# Fitting a nanobody to a RelE/ParE toxin

A protein surface that mixes helices with strands poses two chemical problems at once. The helices present side chains, greasy and charged in close succession, while an exposed strand also offers backbone groups that need hydrogen-bond partners at the right spacing. The target here, a type II toxin-antitoxin system RelE/ParE family toxin from an unclassified Rhizobium, presents such a surface to a nanobody. All structures and binding effects described here are computed, and none has been measured in a laboratory.

Target sequence: MTRPLIVHPDAAEELNQLYDYIAEQAGPARAWMYVSAIRSFLNDLCTYPERGSLRGGVVQGLRIIGFRRRLSIAFVARENYVLVLGFFYAGRNIDPTLLTERVRSTTSR

Starting nanobody: EVQLVESGGGLVQAGESLRLSCAASGSIASANSVGWYRQPPGKQREGVAAIMPVDITLYAESVKGRFAISKANAKNTVYLQMNSLRPEDTAVYYCKVAEFPFLYWGQGTQVTVSS

Backbone model:
Amino acid sequence: MTRPLIVHPDAAEELNQLYDYIAEQAGPARAWMYVSAIRSFLNDLCTYPERGSLRGGVVQGLRIIGFRRRLSIAFVARENYVLVLGFFYAGRNIDPTLLTERVRSTTSR
Amino acid sequence: EVQLVESGGGLVQAGESLRLSCAASGSIASANSVGWYRQPPGKQREGVAAIMPVDITLYAESVKGRFAISKANAKNTVYLQMNSLRPEDTAVYYCKVAEFPFLYWGQGTQVTVSS
């Protein structure tokens, strides 16, 4: 069963910044290829959301999964959706306070 | 490429309401998110409200219970109903549409709330 993919607006900004960075460094074709691979990976994640390393702490159910060694993806799996909370590229520290704020701002209906 | 045009801003007194509209040049039904940001005078732009798929909404704590976001897919329009306005709500309000990995921004509409 495939749950819908929800990307937090601030995570979407992080992904846009990554796209722009790769497009500037290596051209738009390579940026599209990389982002397309992320898309496919996220779709697989919606099918098998119990992947990645479950992190204890203030964000219940938080998981971190790596993509091609340079990207860490923070997400939570809920009964009715998978919520992507952040993209952390090139060794950026995964900030638990930022992730907590993003989860708490989200309202489910 | 999606073009976004905000409207409905203006000068109002504290306690009054305004409704902002954001008309999109293309479909927003499949957008990853649609929402509103604001930039108060001399401050950084901050998120206000967003709609994501399956009716998931997001509100800044400072506006919860006072603001309501909605969209009309048939009109490709996003709305922000702003009730019980306060002087600290004074800002330029921007519409944003995210279509992974791209972001589209409107030009902004000024909202000024006087005491």

Residues are numbered sequentially along each chain, without an antibody numbering scheme, and every swap is in the nanobody. At the start, CDR2 lies against the target's strands and tail, while CDR3 meets its helices. Framework Y37 hydrogen-bonds to target E13, and CDR3's K96 forms a salt bridge with the same glutamate. Each round modifies the best design so far and is judged against it.

## Round 1: V54→L, D55→L, L103→V

In CDR2, V54 touches target P4 and D55 touches R109; in CDR3, L103 rests against target E13 and N16. The three swaps are predicted to be strongly deleterious. The variant cannot be placed reliably on the toxin, so no contacts are available to single out a cause.

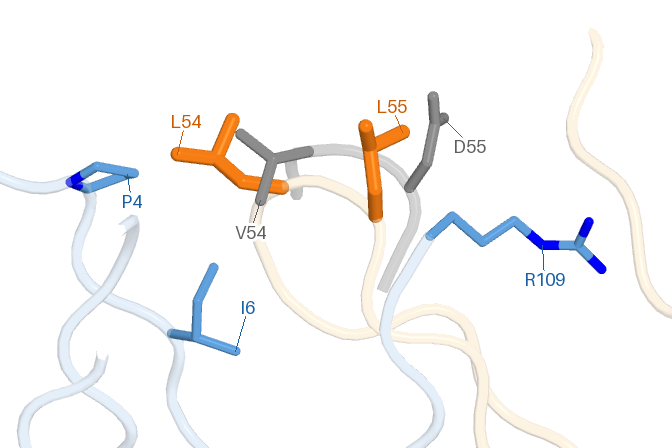
V54→L and D55→L, overlaid on the earlier pose near target P4, I6 and R109, with old side chains gray, new ones orange and target residues blue. Only one of the repeated predictions is pictured each time, with dashes for its possible hydrogen bonds; some don't hold up in repeat predictions, and the text doesn't count them.

## Round 2: P53→V, F100→N, F102→Y

CDR2's P53 meets target I6, while CDR3's F100 covers target L15 and F102 lies against Y19 and W32. A much weaker binder is expected, with no dependable binding geometry. Losing proline's rigidity and making two hydrophobic contacts more polar are both plausible costs.

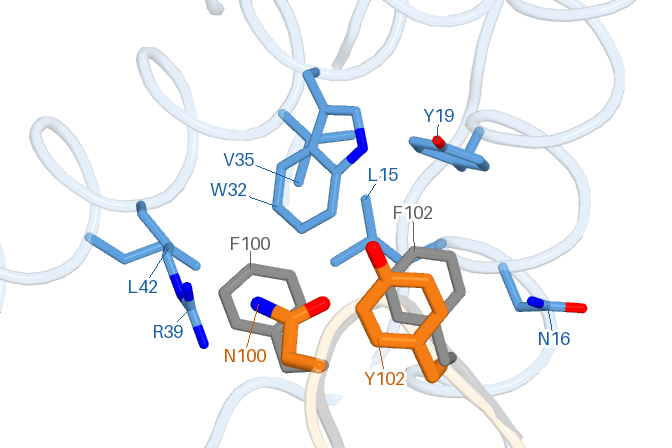
F100→N and F102→Y, overlaid on the earlier pose near target L15, Y19, W32 and V35.

## Round 3: D55→Y, F102→Y, L103→V

D55 adjoins target R109, F102 the aromatic pair Y19 and W32, and L103 the helix at E13 and N16. This combination is predicted to be very damaging. Its placement is uncertain, and blame cannot be divided among the swaps.

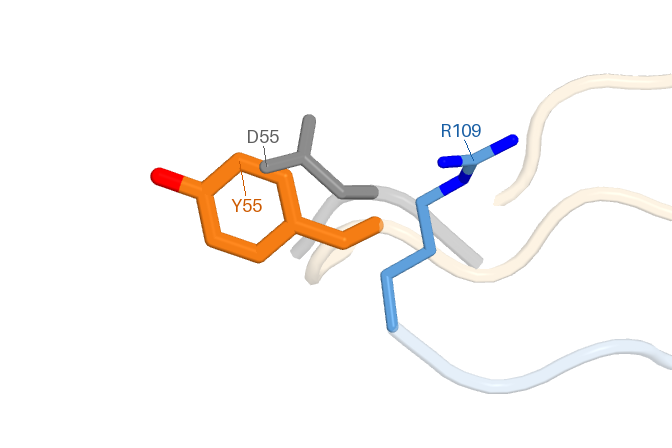
D55→Y, overlaid on the earlier pose beside target R109.

## Round 4: S33→Q, P53→L, T57→S

CDR1's S33 grazes target P9, P53 contacts I6, and T57 in CDR2 pairs its backbone with target T107. The prediction is for far weaker binding, again without a settled pose. Removing both a proline and a β-branched residue could loosen CDR2.

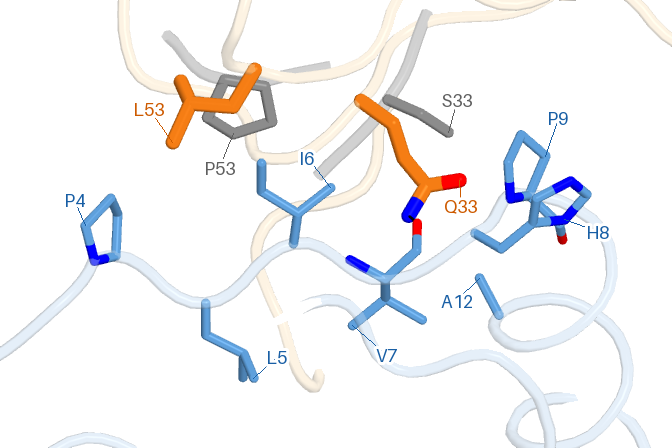
S33→Q and P53→L, with target I6, H8 and P9.

## Round 5: D55→L, T57→Y

Both residues face the target's tail, D55 at R109 and T57 through its backbone hydrogen bond to T107. The pair is predicted to be highly deleterious. No trustworthy complex emerges; perhaps the loop, in this sequence context, cannot accommodate the two hydrophobic side chains.

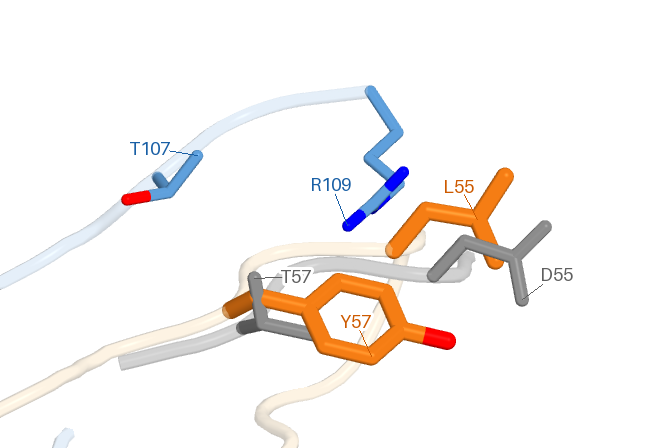
T57→Y and D55→L, overlaid on the earlier pose near target T107 and R109.

## Round 6: P53→L, F102→Y

P53 sits against target I6, and F102 against Y19 and W32. The variant is expected to be a far weaker binder, and its position on the toxin is unresolved. Each swap has appeared in an earlier large loss, but neither has been tested alone.

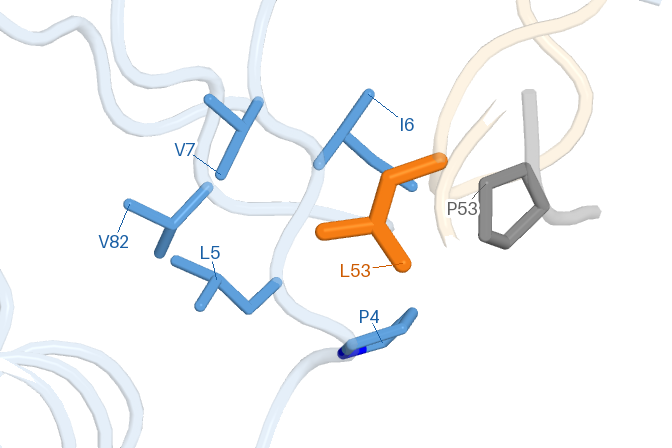
P53→L, overlaid on the earlier pose near target L5, I6 and V7.

## Round 7: N32→D, L103→V

CDR1's N32 has no lasting contact with the target, whereas L103 touches E13 and N16. Together the swaps are predicted to be beneficial, and both are carried forward.

D32 also makes no lasting contact. V103 meets target A12 and N16, F100 gains target V35, and Y37 loses its hydrogen bond to E13. The shorter valine may let CDR3 settle closer to the helices, though it also featured in the losses of rounds 1 and 3.

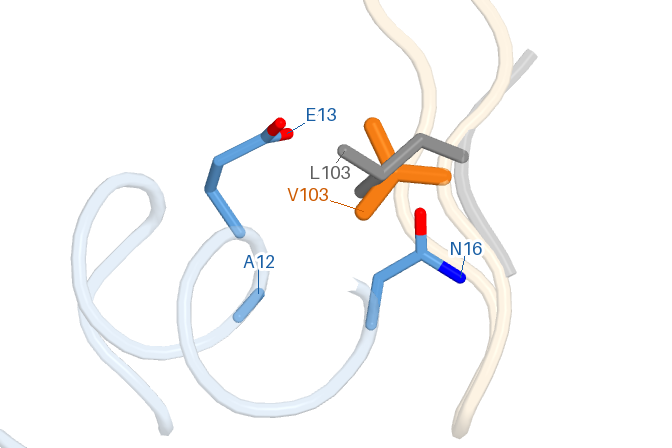
L103→V, with target A12, E13 and N16.

## Round 8: K96→L, P101→L

K96 now has both its salt bridge to target E13 and a hydrogen bond to the backbone of P9. Its CDR3 neighbor P101 contacts target Y19, W32 and V35, and its backbone hydrogen-bonds to N16. Replacing both is predicted to be severely damaging, and no credible pose is found. Leucine can supply neither lysine's polar interactions nor proline's constraint on the loop.

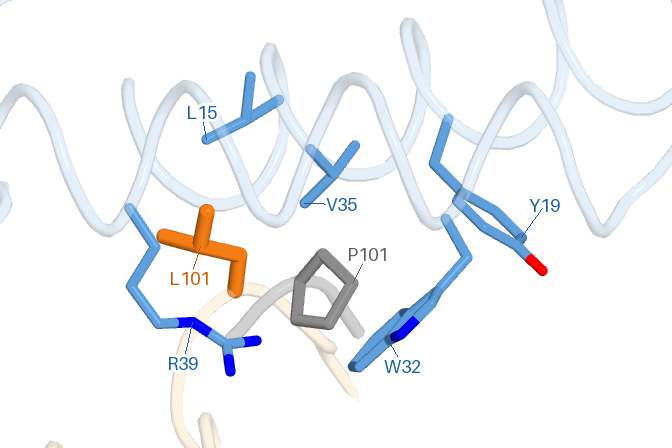
P101→L, with target L15, Y19, W32 and V35.

## Round 9: V54→L, Y59→H

V54 touches target P4 and makes a backbone hydrogen bond to R109, while Y59 in CDR2 pairs backbone to backbone with target S105. The result is expected to be a stronger binder and becomes the best design so far.

L54 spans target P4, I6 and Y81, and H59 keeps the backbone pairing. In CDR3, P101 trades target Y19 for L15, and the backbone bond to N16 passes from P101 to V103. Leucine's longer reach into a hydrophobic patch is a likely benefit, although histidine may contribute and the same leucine did not rescue round 1.

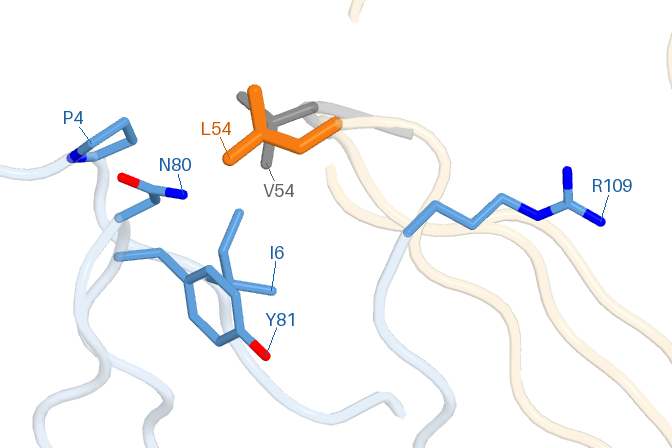
V54→L, with target P4, I6, Y81 and R109.

## Round 10: I56→W, L58→S, P101→L

In CDR2, I56 contacts target Y81, and L58 covers H8, P9, S105 and T106. P101 lies against target L15, W32 and V35. The set is predicted to be strongly deleterious.

W56 spreads over target I6, Y81 and T106 to S108, but S58 only brushes its predecessor's partners. L101 leaves L15 and picks up N16 and Y19. Hydrogen bonds from Y37 to target D10 and from K96 to P9 disappear, suggesting that the added bulk disturbs the fit elsewhere.

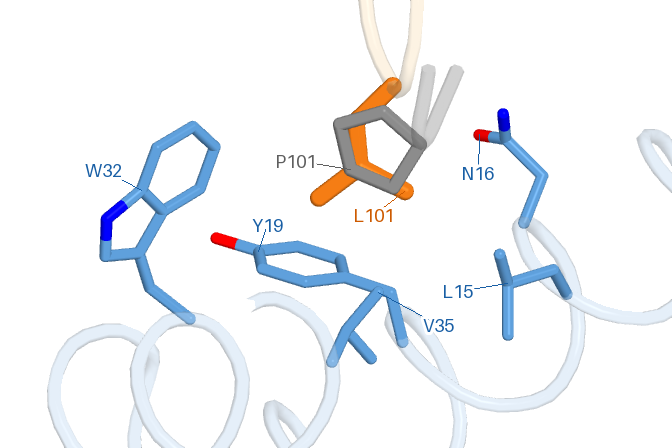
P101→L, with target L15, N16, Y19, W32 and V35.

## Round 11: D32→N, L54→G, H59→Y

D32 has no persistent partner, L54 covers target P4, I6 and Y81, and H59 pairs with the backbone of S105. A much weaker binder is expected.

N32 and G54 make no stable target contacts, while Y59 retains the pairing. V103 loses target A12 and E13. Glycine leaves the hydrophobic patch uncovered, which probably explains part of the cost.

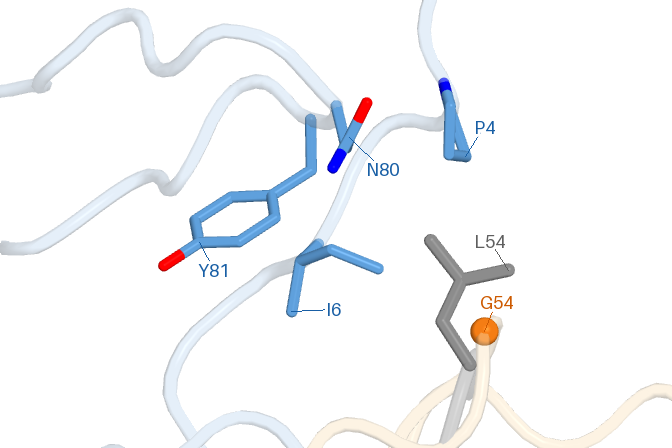
L54→G, with target P4, I6, N80 and Y81.

## Round 12: S33→M, I56→Q

S33 lightly touches target P9, and I56 leans on Y81. These swaps are predicted to be very damaging, leaving no reliable pose. Methionine may crowd P9, or polar glutamine may suit the aromatic neighbor poorly.

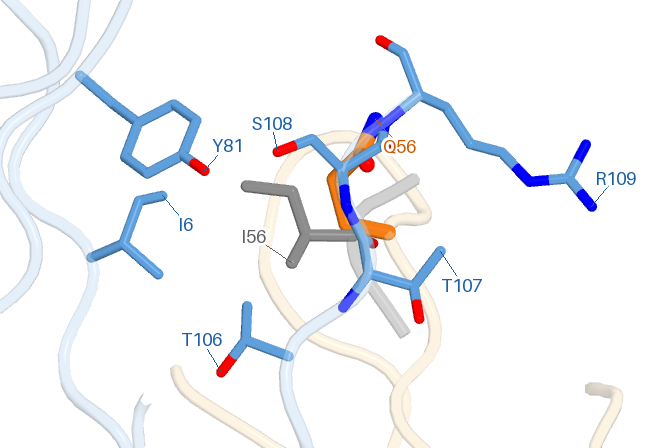
I56→Q, overlaid on the earlier pose near target I6, Y81 and T107.

## Round 13: L54→G, H59→Y

This round repeats round 11 but retains D32, again changing the residues that face target P4, I6 and Y81 and the backbone of S105. It is predicted to be deleterious, though less severely.

G54 again loses the patch, and Y59 keeps the backbone bond. The milder loss suggests that aspartate is preferable to asparagine at nanobody position 32, for reasons the contacts do not reveal.

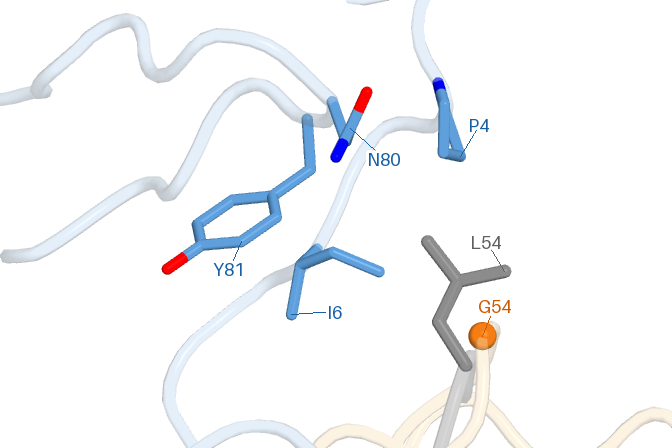
L54→G, shown beside target P4, I6, N80 and Y81.

## Round 14: P53→L, I56→Y, F100→T

P53 contacts target I6, I56 contacts Y81, and F100 lies among L15, V35 and R39. The variant is expected to be a far weaker binder.

L53 only skims target L5 and I6, although Y56 reaches I6, Y81, S108 and R109. T100 touches target A12 and hydrogen-bonds to R39, but gives up L15 and V35. The new polar bond probably cannot repay the lost hydrophobic packing.

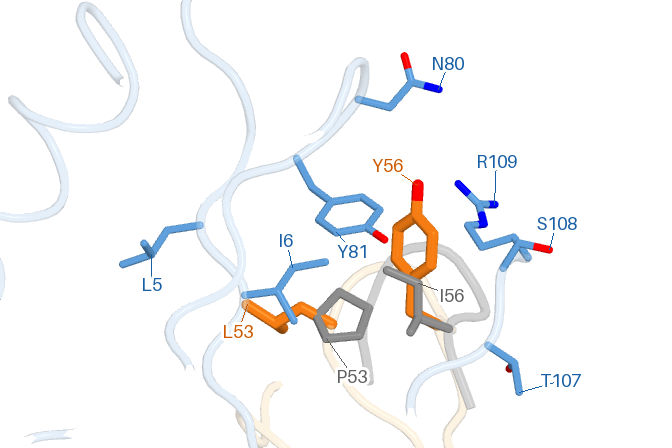
I56→Y and P53→L, with target L5, I6, Y81, S108 and R109.

## Round 15: L54→Y, F100→Y, F102→M

L54 covers target P4, I6 and Y81; F100 meets L15, V35 and R39; F102 touches Y19. The prediction is again strongly deleterious.

Y54 loses target Y81, and M102 keeps Y19. Y100 contacts target V7, L15 and R39, with a backbone hydrogen bond to R39, but no longer meets V35. Burying its hydroxyl could be costly, though any of the three swaps may be responsible.

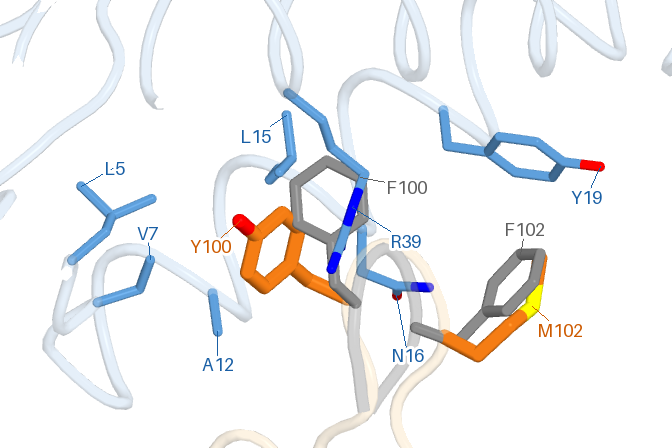
F100→Y and F102→M, with target V7, L15, Y19 and R39.

## Round 16: I56→L, T57→W, P101→F

I56 rests on target Y81, T57 pairs with the backbone of T107, and P101 contacts L15, W32 and V35. A weaker binder is expected.

All three new residues gain partners: L56 adds target I6 and S108, W57 adds R109, and F101 adds Y19 and a backbone bond to N16. Yet F100 loses target V35, F102 loses Y19, and V103 loses its bond to N16. The large ring at 101 seems to displace its neighbors.

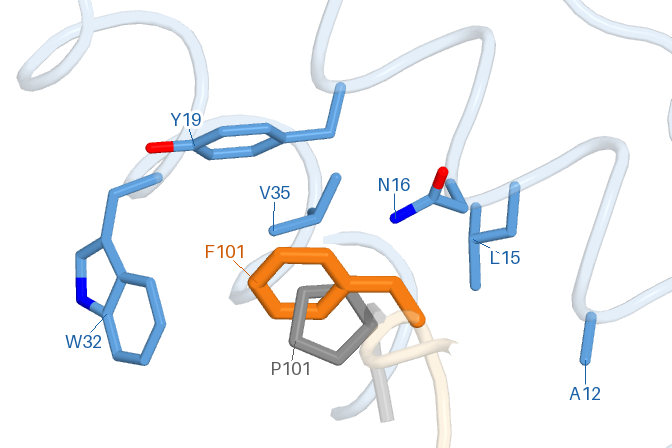
P101→F, with target L15, N16, Y19, W32 and V35.

## Round 17: I56→T, P101→I

I56 again starts against target Y81, and P101 against L15, W32 and V35. The two swaps are predicted to be highly damaging.

T56 leaves target Y81 for I6 and S108. I101 adds Y19 and a backbone bond to N16, while F102 loses Y19 and V103 loses A12 and its own N16 bond. Proline's value may lie in shaping CDR3 so that adjacent residues fit.

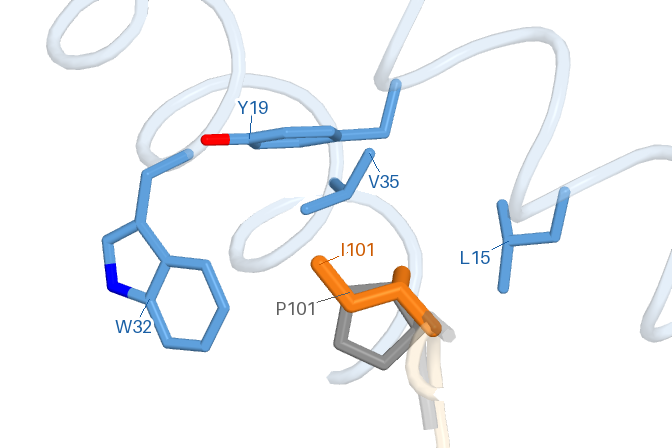
P101→I, with target L15, Y19, W32 and V35.

## Round 18: D55→L, T57→Y, L58→N

D55 makes only glancing contact with target T107 and R109, T57 pairs with the backbone of T107, and L58 covers H8, P9, S105 and T106. The trio is predicted to be advantageous, and all three swaps are kept.

L55 now nestles among target I6, Y81, L83 and T106, and Y57 lies against H8 and S105. The backbone bond to S105 moves from H59 to N58, and the one to T107 from position 57 to I56. CDR2 has apparently slipped by one residue along the target strand, turning L55 into a hydrophobic pocket. Round 5 included D55→L and T57→Y with the opposite result, so L58→N, the swaps adopted since, or both presumably enable this arrangement.

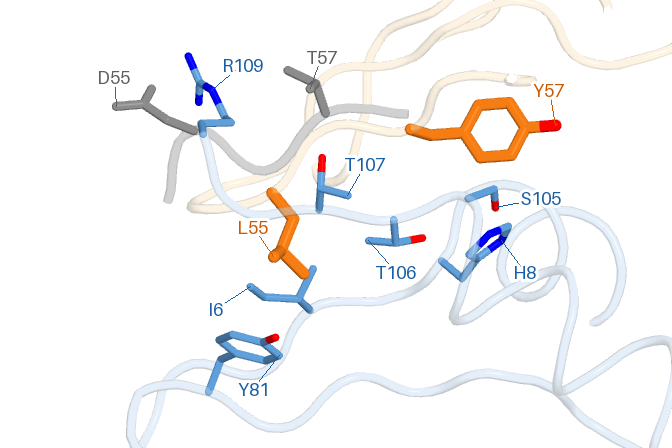
D55→L and T57→Y, with the old binder overlaid on the new pose, near target I6, H8, Y81, S105 and T106.

## The resulting design

The round 18 design is the best overall, carrying N32→D, V54→L, D55→L, T57→Y, L58→N, Y59→H and L103→V. Its interface is modelled with confidence, and it is expected to be a much stronger binder than the starting nanobody.

Final sequence: EVQLVESGGGLVQAGESLRLSCAASGSIASADSVGWYRQPPGKQREGVAAIMPLLIYNHAESVKGRFAISKANAKNTVYLQMNSLRPEDTAVYYCKVAEFPFVYWGQGTQVTVSS

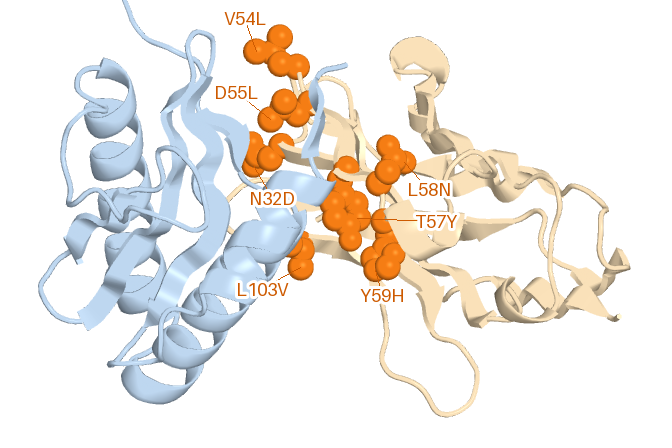
The final complex, with the target pale blue, the nanobody pale orange and side chains that differ from the start as orange spheres.

## What this target wants from a binder

On the strand side, the predictions favor leucines at nanobody positions 54 and 55 against target I6 and Y81, with L55 also reaching L83. M52 and P53 add to the cover of I6, and Y57 lies over H8. The backbones of L54, I56 and N58 pair with target R109, T107 and S105, so swaps here are best judged together, allowing for a shift in register.

On the helical side, they favor nonpolar CDR3 residues: F100 against target L15, I38 and R39, compact P101 against L15, W32 and V35, F102 against Y19 and W32, and small V103 beside A12, E13 and N16. Polar anchors come from K96 to the backbone of target P9 and from Y37 to D10. Aspartate appears preferable at nanobody position 32.

The predictions discourage glycine at 54 and replacing P53, I56, F100, P101 or F102, although these swaps were only ever tested alongside others. They also give little reason to add bulk simply to make more contacts, since a larger side chain often gains partners while its neighbors lose theirs.